Interviewer: The target is a conserved cytoplasmic protein from Staphylococcaceae: MNNEELESRLLLIKQSIDVLQEELAPNLKTKDLVLLRYGYNVDEIKQLNNYLFRLTTENKKITKSEIKSKLCEIRNLPEIPMGQVNDVLEGYRLTC

The starting binder is a nanobody, numbered sequentially along its chain: QVQLVQSGGGLVQAGGSLRLSCAASVRGFSIAPMGWYRQAPGKQRELVADILYRGETHYADSGKGRFTISRDNAKNTVYLQMNRLKPEDTAVYYCHATLFGGPHNNAWGQGTQVTVSS

In silico complex, binder last:
Amino acid sequence: MNNEELESRLLLIKQSIDVLQEELAPNLKTKDLVLLRYGYNVDEIKQLNNYLFRLTTENKKITKSEIKSKLCEIRNLPEIPMGQVNDVLEGYRLTC
Amino acid sequence: QVQLVQSGGGLVQAGGSLRLSCAASVRGFSIAPMGWYRQAPGKQRELVADILYRGETHYADSGKGRFTISRDNAKNTVYLQMNRLKPEDTAVYYCHATLFGGPHNNAWGQGTQVTVSS
Repeated sequence: MNNEELESRLLLIKQSIDVLQEELAPNLKTKDLVLLRYGYNVDEIKQLNNYLFRLTTENKKITKSEIKSKLCEIRNLPEIPMGQVNDVLEGYRLTC
Repeated sequence: QVQLVQSGGGLVQAGGSLRLSCAASVRGFSIAPMGWYRQAPGKQRELVADILYRGETHYADSGKGRFTISRDNAKNTVYLQMNRLKPEDTAVYYCHATLFGGPHNNAWGQGTQVTVSS
């Protein structure tokens, strides 16, 4: 399967998951659904998992503002909405 | 490749309105999260608004209540309606999209100047 065909099939799968979520569980915010919703790629997921794992094992208290800054760094964006930060925290079952 | 082509913008007096448009060149783009950023001279690029495929929106405080983001998935187009414009809204406005399925997550439009005169 070439890259163009694979990408096309992955887009169809994502669209199908989005429709099912909207129809059956519009408020469900599990880890993988949140990561898919916001378009996190493999490298971003690895960085995020490493970061959050270190925070929990080191028992560090951290603010939403600090998490927002780290997500912007991981995503290579100047800013992200706090709603994305909140959804990621809910998906990973973390609180500040 | 994904291209984001922006239109709209220009010079307007304070209190006026403008509508920015951003059209995507790729069909699968309709499922990507999209948004608008702006950059005033000497400032960092900041988020204005974004919209998810499902229609959920987020707004920065600076434009909340005055700006409305929307999308037309049939046209692969996102819009920013800006009302009651202020001189501090003067900036270059950039369309952004999160790409699905590739190693590069971010696509940016070419930028559109918005100038609000007092």

Designer: All structures here, and all verdicts on whether an edit helps, hurts or leaves binding alone, are computed rather than measured.

Interviewer: What do Gly102→Asp and Asn105→Asp do in the binder's CDR3?

Designer: They bring a large predicted loss. Asn105 hydrogen-bonds to the target's Glu44 and Gly39 backbone, whereas neither aspartate keeps a steady contact. Repulsion from Glu44 may contribute, though the edits aren't separated. The starting design remains the running best.

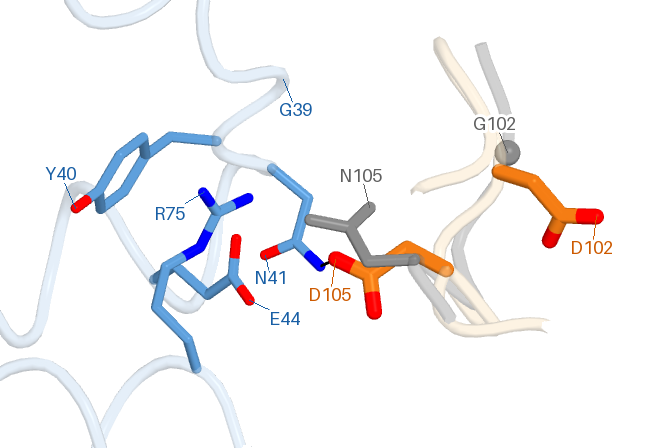
Asn105→Asp and Gly102→Asp with target Gly39, Asn41 and Glu44; in close-ups, old side chains are gray, new ones orange and target residues blue. Dashes in these pictures mark polar contacts in a single prediction; the text counts only contacts that most of the models share.

Interviewer: How about Gly28→Ile in CDR1 with Pro103→Glu in CDR3?

Designer: Predicted binding is essentially unchanged. Gly28 only grazes target Leu11, and isoleucine finds no lasting partner. Position 103 loses its backbone hydrogen bond to target Asn41, while binder Phe29 settles against Leu11, perhaps compensating. Neither edit is kept.

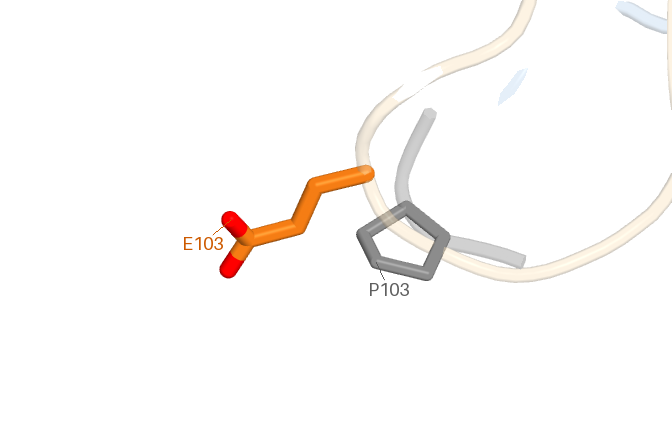
Pro103→Glu, with no target residue near enough to draw.

Interviewer: And Arg54→Lys in CDR2 with Asn105→His?

Designer: This design is expected to be a stronger binder, and becomes the running best. His105 preserves the hydrogen bonds to target Gly39 and Glu44, adds one to Arg75, and rests against Glu44. Lys54 gives up arginine's salt bridge with target Glu22, but also its like-charge encounter with Arg37. Either edit could be responsible.

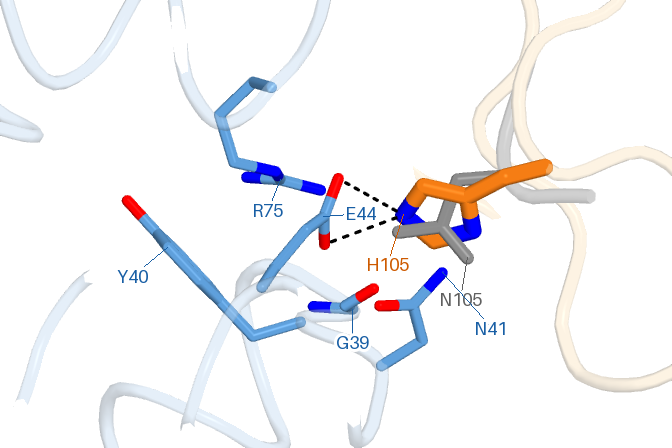
Asn105→His with target Gly39, Asn41, Glu44 and Arg75.

Interviewer: What happens with Arg27→Asn in CDR1 and His105→Gln?

Designer: The modelled interaction gets much weaker, so both are dropped. Arg27 lies along a target helix and forms a salt bridge with Glu7; asparagine loses touch with that helix. Gln105 still hydrogen-bonds to target Gly39 and Glu44 and adds Asn41, but misses Arg75. These changes don't clearly account for so large a loss.

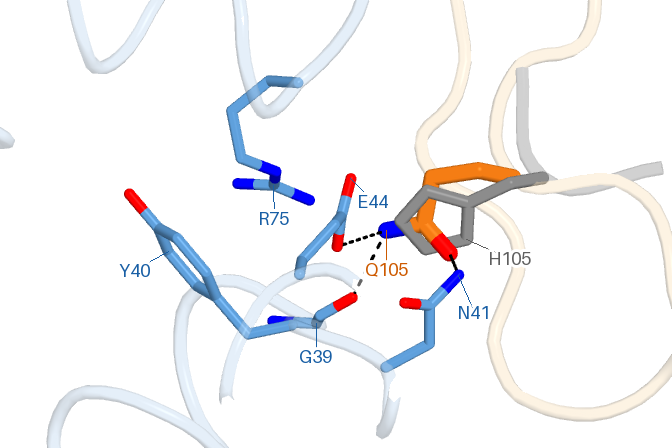
His105→Gln with target Gly39, Asn41, Glu44 and Arg75.

Interviewer: What about Gly28→Asn with Thr98→Trp in CDR3?

Designer: The calculation strongly disfavors them, and they are discarded. No reliable binding arrangement emerges, so there are no new contacts to interpret. Thr98 sits against the target's loop residue Gly39, where tryptophan may not fit. Since position 28 tolerates isoleucine, I suspect the tryptophan more.

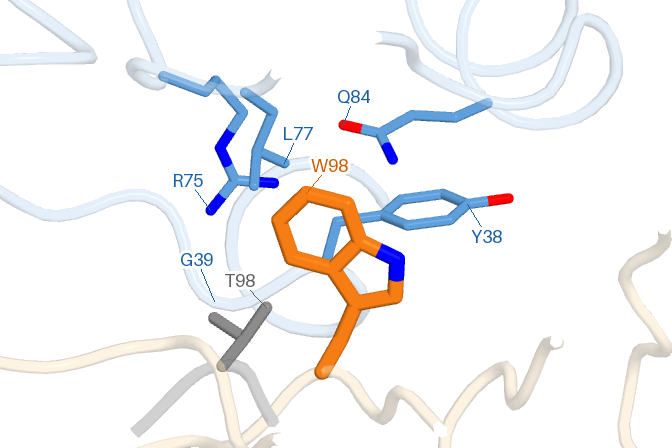
Thr98→Trp with target Tyr38, Gly39, Arg75 and Leu77.

Interviewer: Suppose Gly102→Asp is paired with Asn106→Phe, also in CDR3?

Designer: Predicted binding is greatly reduced, again with no trustworthy placement, and neither edit stays. Asn106 hydrogen-bonds to the backbone of target Arg75 and Asn76, which a phenylalanine side chain cannot do. Gly102 brushes target Glu7, so aspartate might be repelled or might distort the loop. It features in both this loss and an earlier one, but never alone.

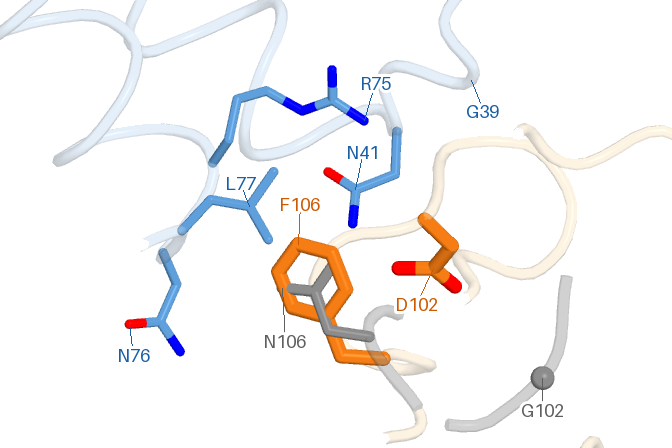
Asn106→Phe and Gly102→Asp laid onto the earlier design's pose, with target Asn41, Arg75 and Asn76.

Interviewer: How does the binder fare with Tyr53→Lys in CDR2 and His105→Lys?

Designer: It is expected to be a weaker binder, so the running best stands. The lysines form salt bridges with target Glu22 and Glu44, respectively. However, Lys53 abandons tyrosine's packing on target Asp18 and Val19 and approaches the positive Arg37, while Lys105 loses the hydrogen bonds to Gly39 and Arg75. Charge pairing apparently cannot replace that fit.

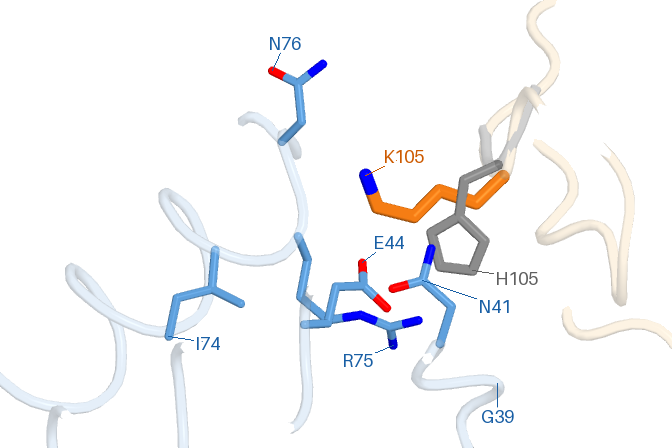
His105→Lys with target Gly39, Asn41, Glu44 and Arg75.

Interviewer: What comes of Asp50→Phe in CDR2 and Gly101→Leu in CDR3?

Designer: A predicted gain, and both are carried forward. Asp50 lies against target Pro81, and phenylalanine reaches Tyr38 as well. Leu101 packs against target Glu7 and Leu11, where glycine hardly makes contact. Each plausibly helps by covering nonpolar surface.

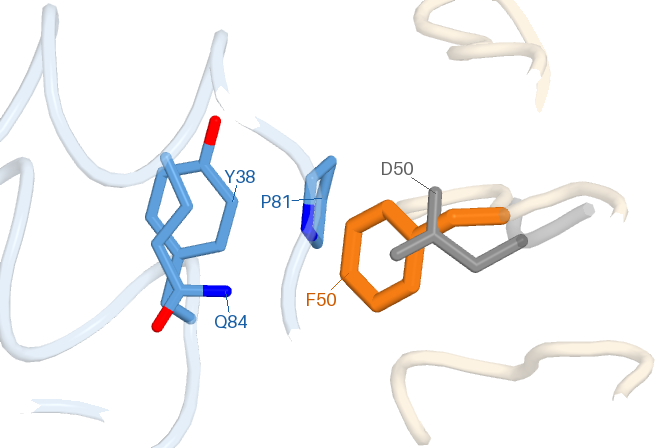
Asp50→Phe with target Tyr38, Pro81 and Gln84.

Interviewer: And Gly55→Arg with His58→Met, both in CDR2?

Designer: The modelled interaction gets stronger, making this the running best. Arg55 retains the backbone hydrogen bond to target Glu22, packs against it, and adds a salt bridge with Glu23. Flexible, nonpolar Met58 keeps histidine's contacts with target Pro81 and Gly83 and extends to Tyr38. The credit can't be divided between them.

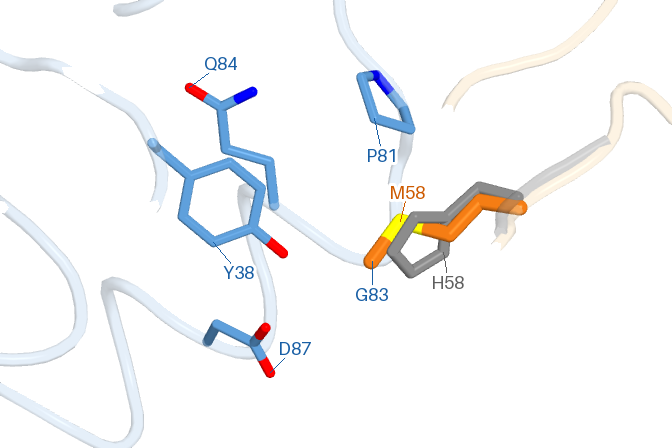
His58→Met with target Tyr38, Pro81 and Gly83.

Interviewer: What is the effect of Arg27→Gln with His96→Met in CDR3?

Designer: Predicted binding holds about level, and neither is adopted. Gln27 trades the salt bridge with target Glu7 and hydrogen bonds to Glu4 and Ser8 for packing on Leu11. Met96 rests on target Leu77, as histidine does. Arginine's polar contacts therefore look replaceable, at least in this pairing.

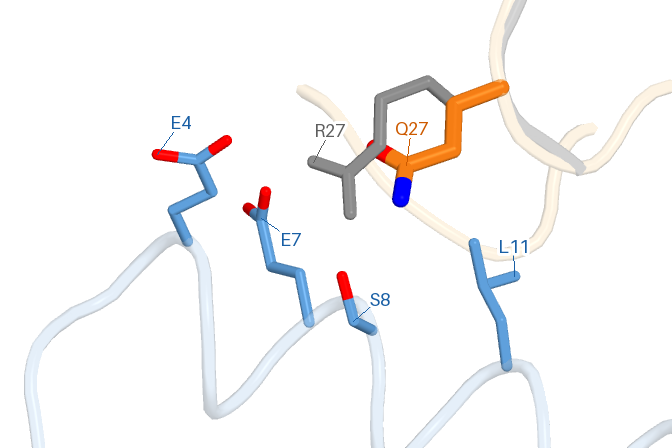
Arg27→Gln with target Glu4, Glu7, Ser8 and Leu11.

Interviewer: What if Lys54→Gly accompanies the reversal Met58→His?

Designer: That gives a predicted loss, and both are set aside. In the running best, Lys54's backbone hydrogen-bonds to target Glu22. Glycine loses this bond, perhaps by loosening the loop. His58 still touches target Pro81 and Gly83 but falls short of Tyr38, which is consistent with methionine being useful there.

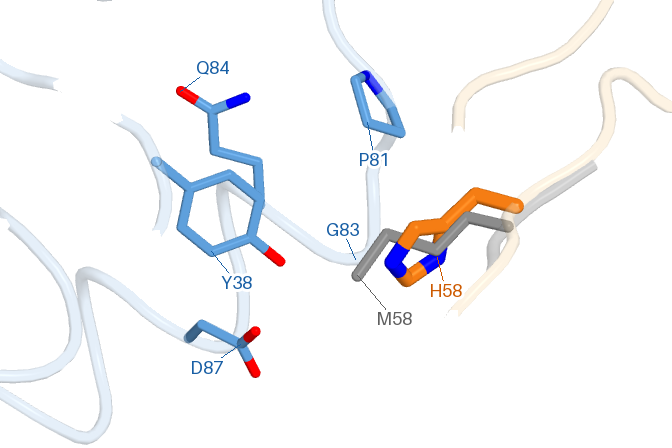
Met58→His with target Tyr38, Pro81 and Gly83.

Interviewer: How about Leu101→Phe with Asn106→Tyr?

Designer: The calculation shows no real preference, so the running best stays. Phe101 adds target Leu10 to its contacts, but neighboring binder Phe100 lets go of Leu10 and Leu36, suggesting that packing is merely redistributed. Tyr106 loses the hydrogen bond to target Arg75's backbone and only skims Asn76. An aromatic ring can evidently be tolerated at 106.

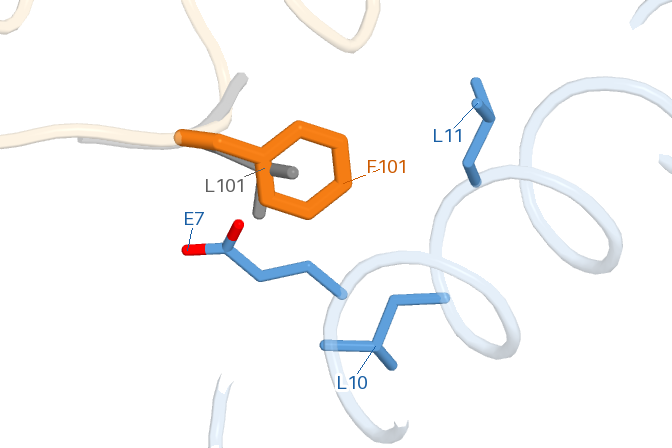
Leu101→Phe with target Glu7, Leu10 and Leu11.

Interviewer: And Leu52→Tyr with Lys54→Asn in CDR2?

Designer: This design is expected to be a far weaker binder, and is rejected. Tyr52 keeps leucine's packing on target Arg37 and Tyr38 and even hydrogen-bonds to Tyr38. But Asn54 loses the backbone bond to target Glu22, and binder Arg55 loses both its Glu22 hydrogen bond and its Glu23 salt bridge. Either edit may shift the loop, costing more than the new bond returns.

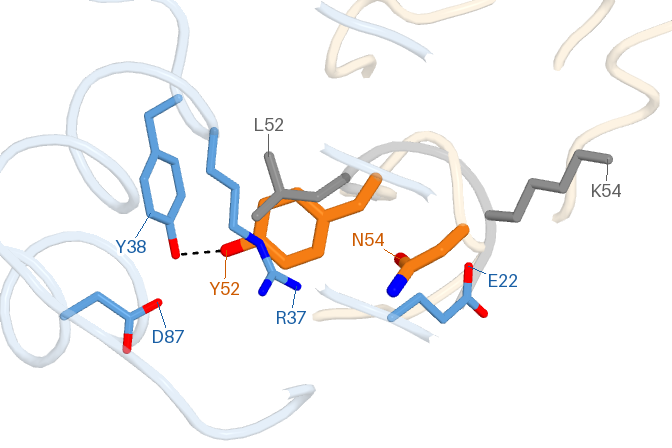
Leu52→Tyr and Lys54→Asn with target Glu22, Arg37 and Tyr38.

Interviewer: What do Phe50→Trp and Glu56→Trp do in that loop?

Designer: Predicted binding is reduced, and neither is retained. Trp50 reaches target Leu77 in addition to Tyr38 and Pro81. Trp56 leans on target Arg37 but forfeits glutamate's salt bridges with Lys29 and Arg37. Binder Ile31, Tyr53 and Lys54 also lose contacts, hinting that the extra bulk disturbs the fit.

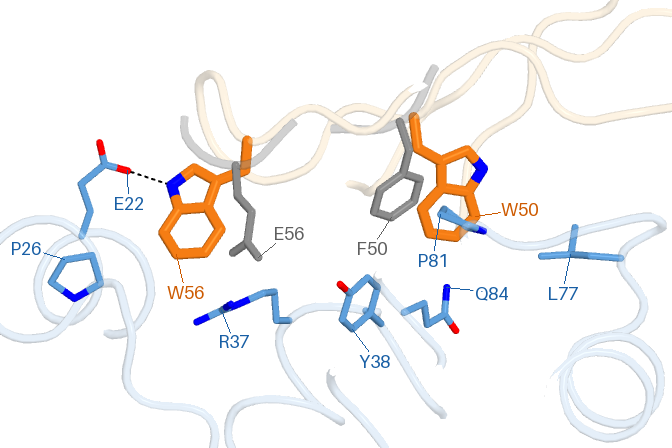
Glu56→Trp and Phe50→Trp with target Arg37, Tyr38, Leu77 and Pro81.

Interviewer: What if Phe50→Trp comes with Met58→Leu instead?

Designer: The calculation disfavors this pair too, leaving the running best in place. Trp50 again reaches target Leu77, while the shorter, branched Leu58 loses Gly83. The binder's framework residue Leu47 also slips off target Ile80. Tryptophan at 50 may be too large, although it never appears alone.

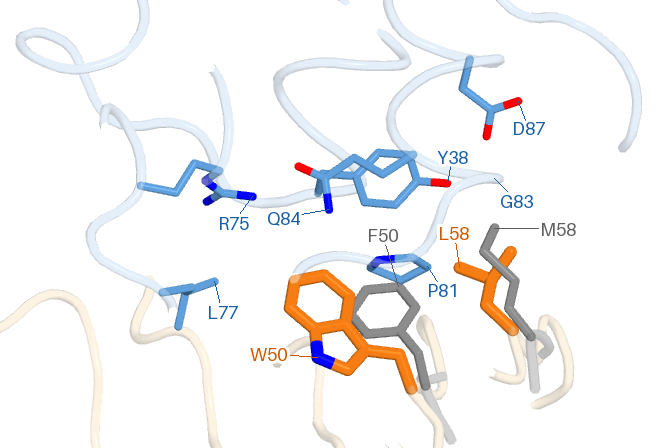
Phe50→Trp and Met58→Leu with target Tyr38, Leu77, Pro81 and Gly83.

Interviewer: How do Arg27→Tyr and Tyr53→Gln turn out?

Designer: The modelled interaction gets weaker, so they aren't kept. Tyr27 surrenders arginine's polar contacts and scarcely reaches target Leu11. Gln53 hydrogen-bonds to target Asp18 and Gln21 but loses the ring's packing on Gln15, Val19 and Glu22. Together with the lysine result, this suggests that the helix suits a broad aromatic side chain at 53.

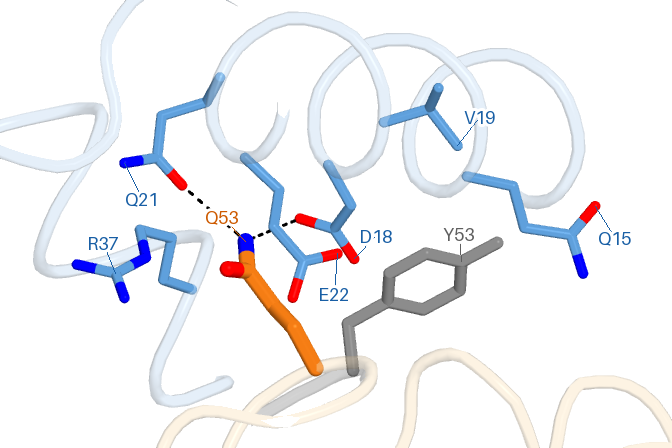
Tyr53→Gln with target Gln15, Asp18, Val19, Gln21 and Glu22.

Interviewer: And Leu52→Val with Phe100→Asn in CDR3?

Designer: The result is a predicted loss, and both are dropped. Val52 still contacts target Arg37 and Tyr38. Phe100 nestles among target Leu10, Leu11, Leu36 and Lys14, whereas small, polar asparagine only brushes Lys14 and Gly39. Uncovering that hydrophobic patch is the likelier cause.

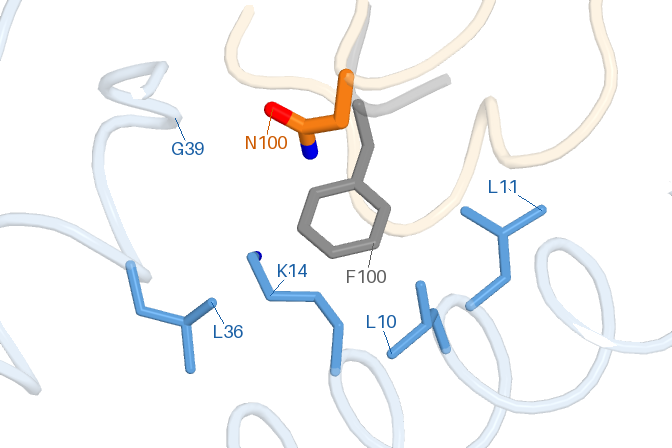
Phe100→Asn with target Leu10, Leu11, Lys14, Leu36 and Gly39.

Interviewer: Which design comes out best overall?

Designer: The one carrying Asp50→Phe, Arg54→Lys, Gly55→Arg, His58→Met, Gly101→Leu and Asn105→His. It is expected to be a much stronger binder than the starting design, and its interface is modelled with confidence: QVQLVQSGGGLVQAGGSLRLSCAASVRGFSIAPMGWYRQAPGKQRELVAFILYKRETMYADSGKGRFTISRDNAKNTVYLQMNRLKPEDTAVYYCHATLFLGPHHNAWGQGTQVTVSS

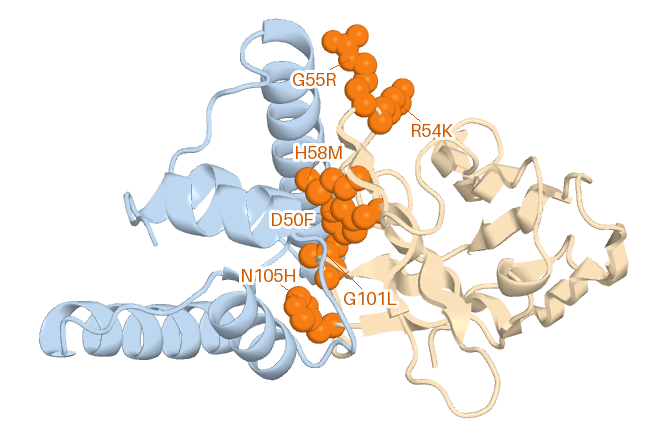
The whole final complex, with the target pale blue, the binder pale orange and side chains that differ from the start as orange spheres.

Interviewer: So what does this target want from a binder?

Designer: The predictions favor well-fitted nonpolar side chains on two patches: binder Phe100, Leu101 and Ile31 around target Leu11, and binder Phe50, Leu52 and Met58 around target Tyr38 and Pro81. The binder's unedited framework residues Tyr37, Arg45, Leu47 and Trp108 hold the target loop from Pro78 to Pro81.

Along the target's acidic helix, they favor binder Tyr53 for packing, with Lys54 and Arg55 engaging Glu22 and Glu23. Binder Glu56 complements target Lys29 and Arg37, and His105 hydrogen-bonds to target Gly39 and Glu44. Binder positions 27, 96, 103 and 106 allow some variation.

The calculation disfavors designs with aspartate at 102 or 105, tryptophan at 50, 56 or 98, or polar replacements for the rings at 53 and 100. It also disfavors the CDR2 changes that loosen the hold on target Glu22. Because the edits come in pairs, each individual preference is an inference, but an added hydrogen bond or salt bridge repeatedly fails to improve predicted binding when existing contacts are lost.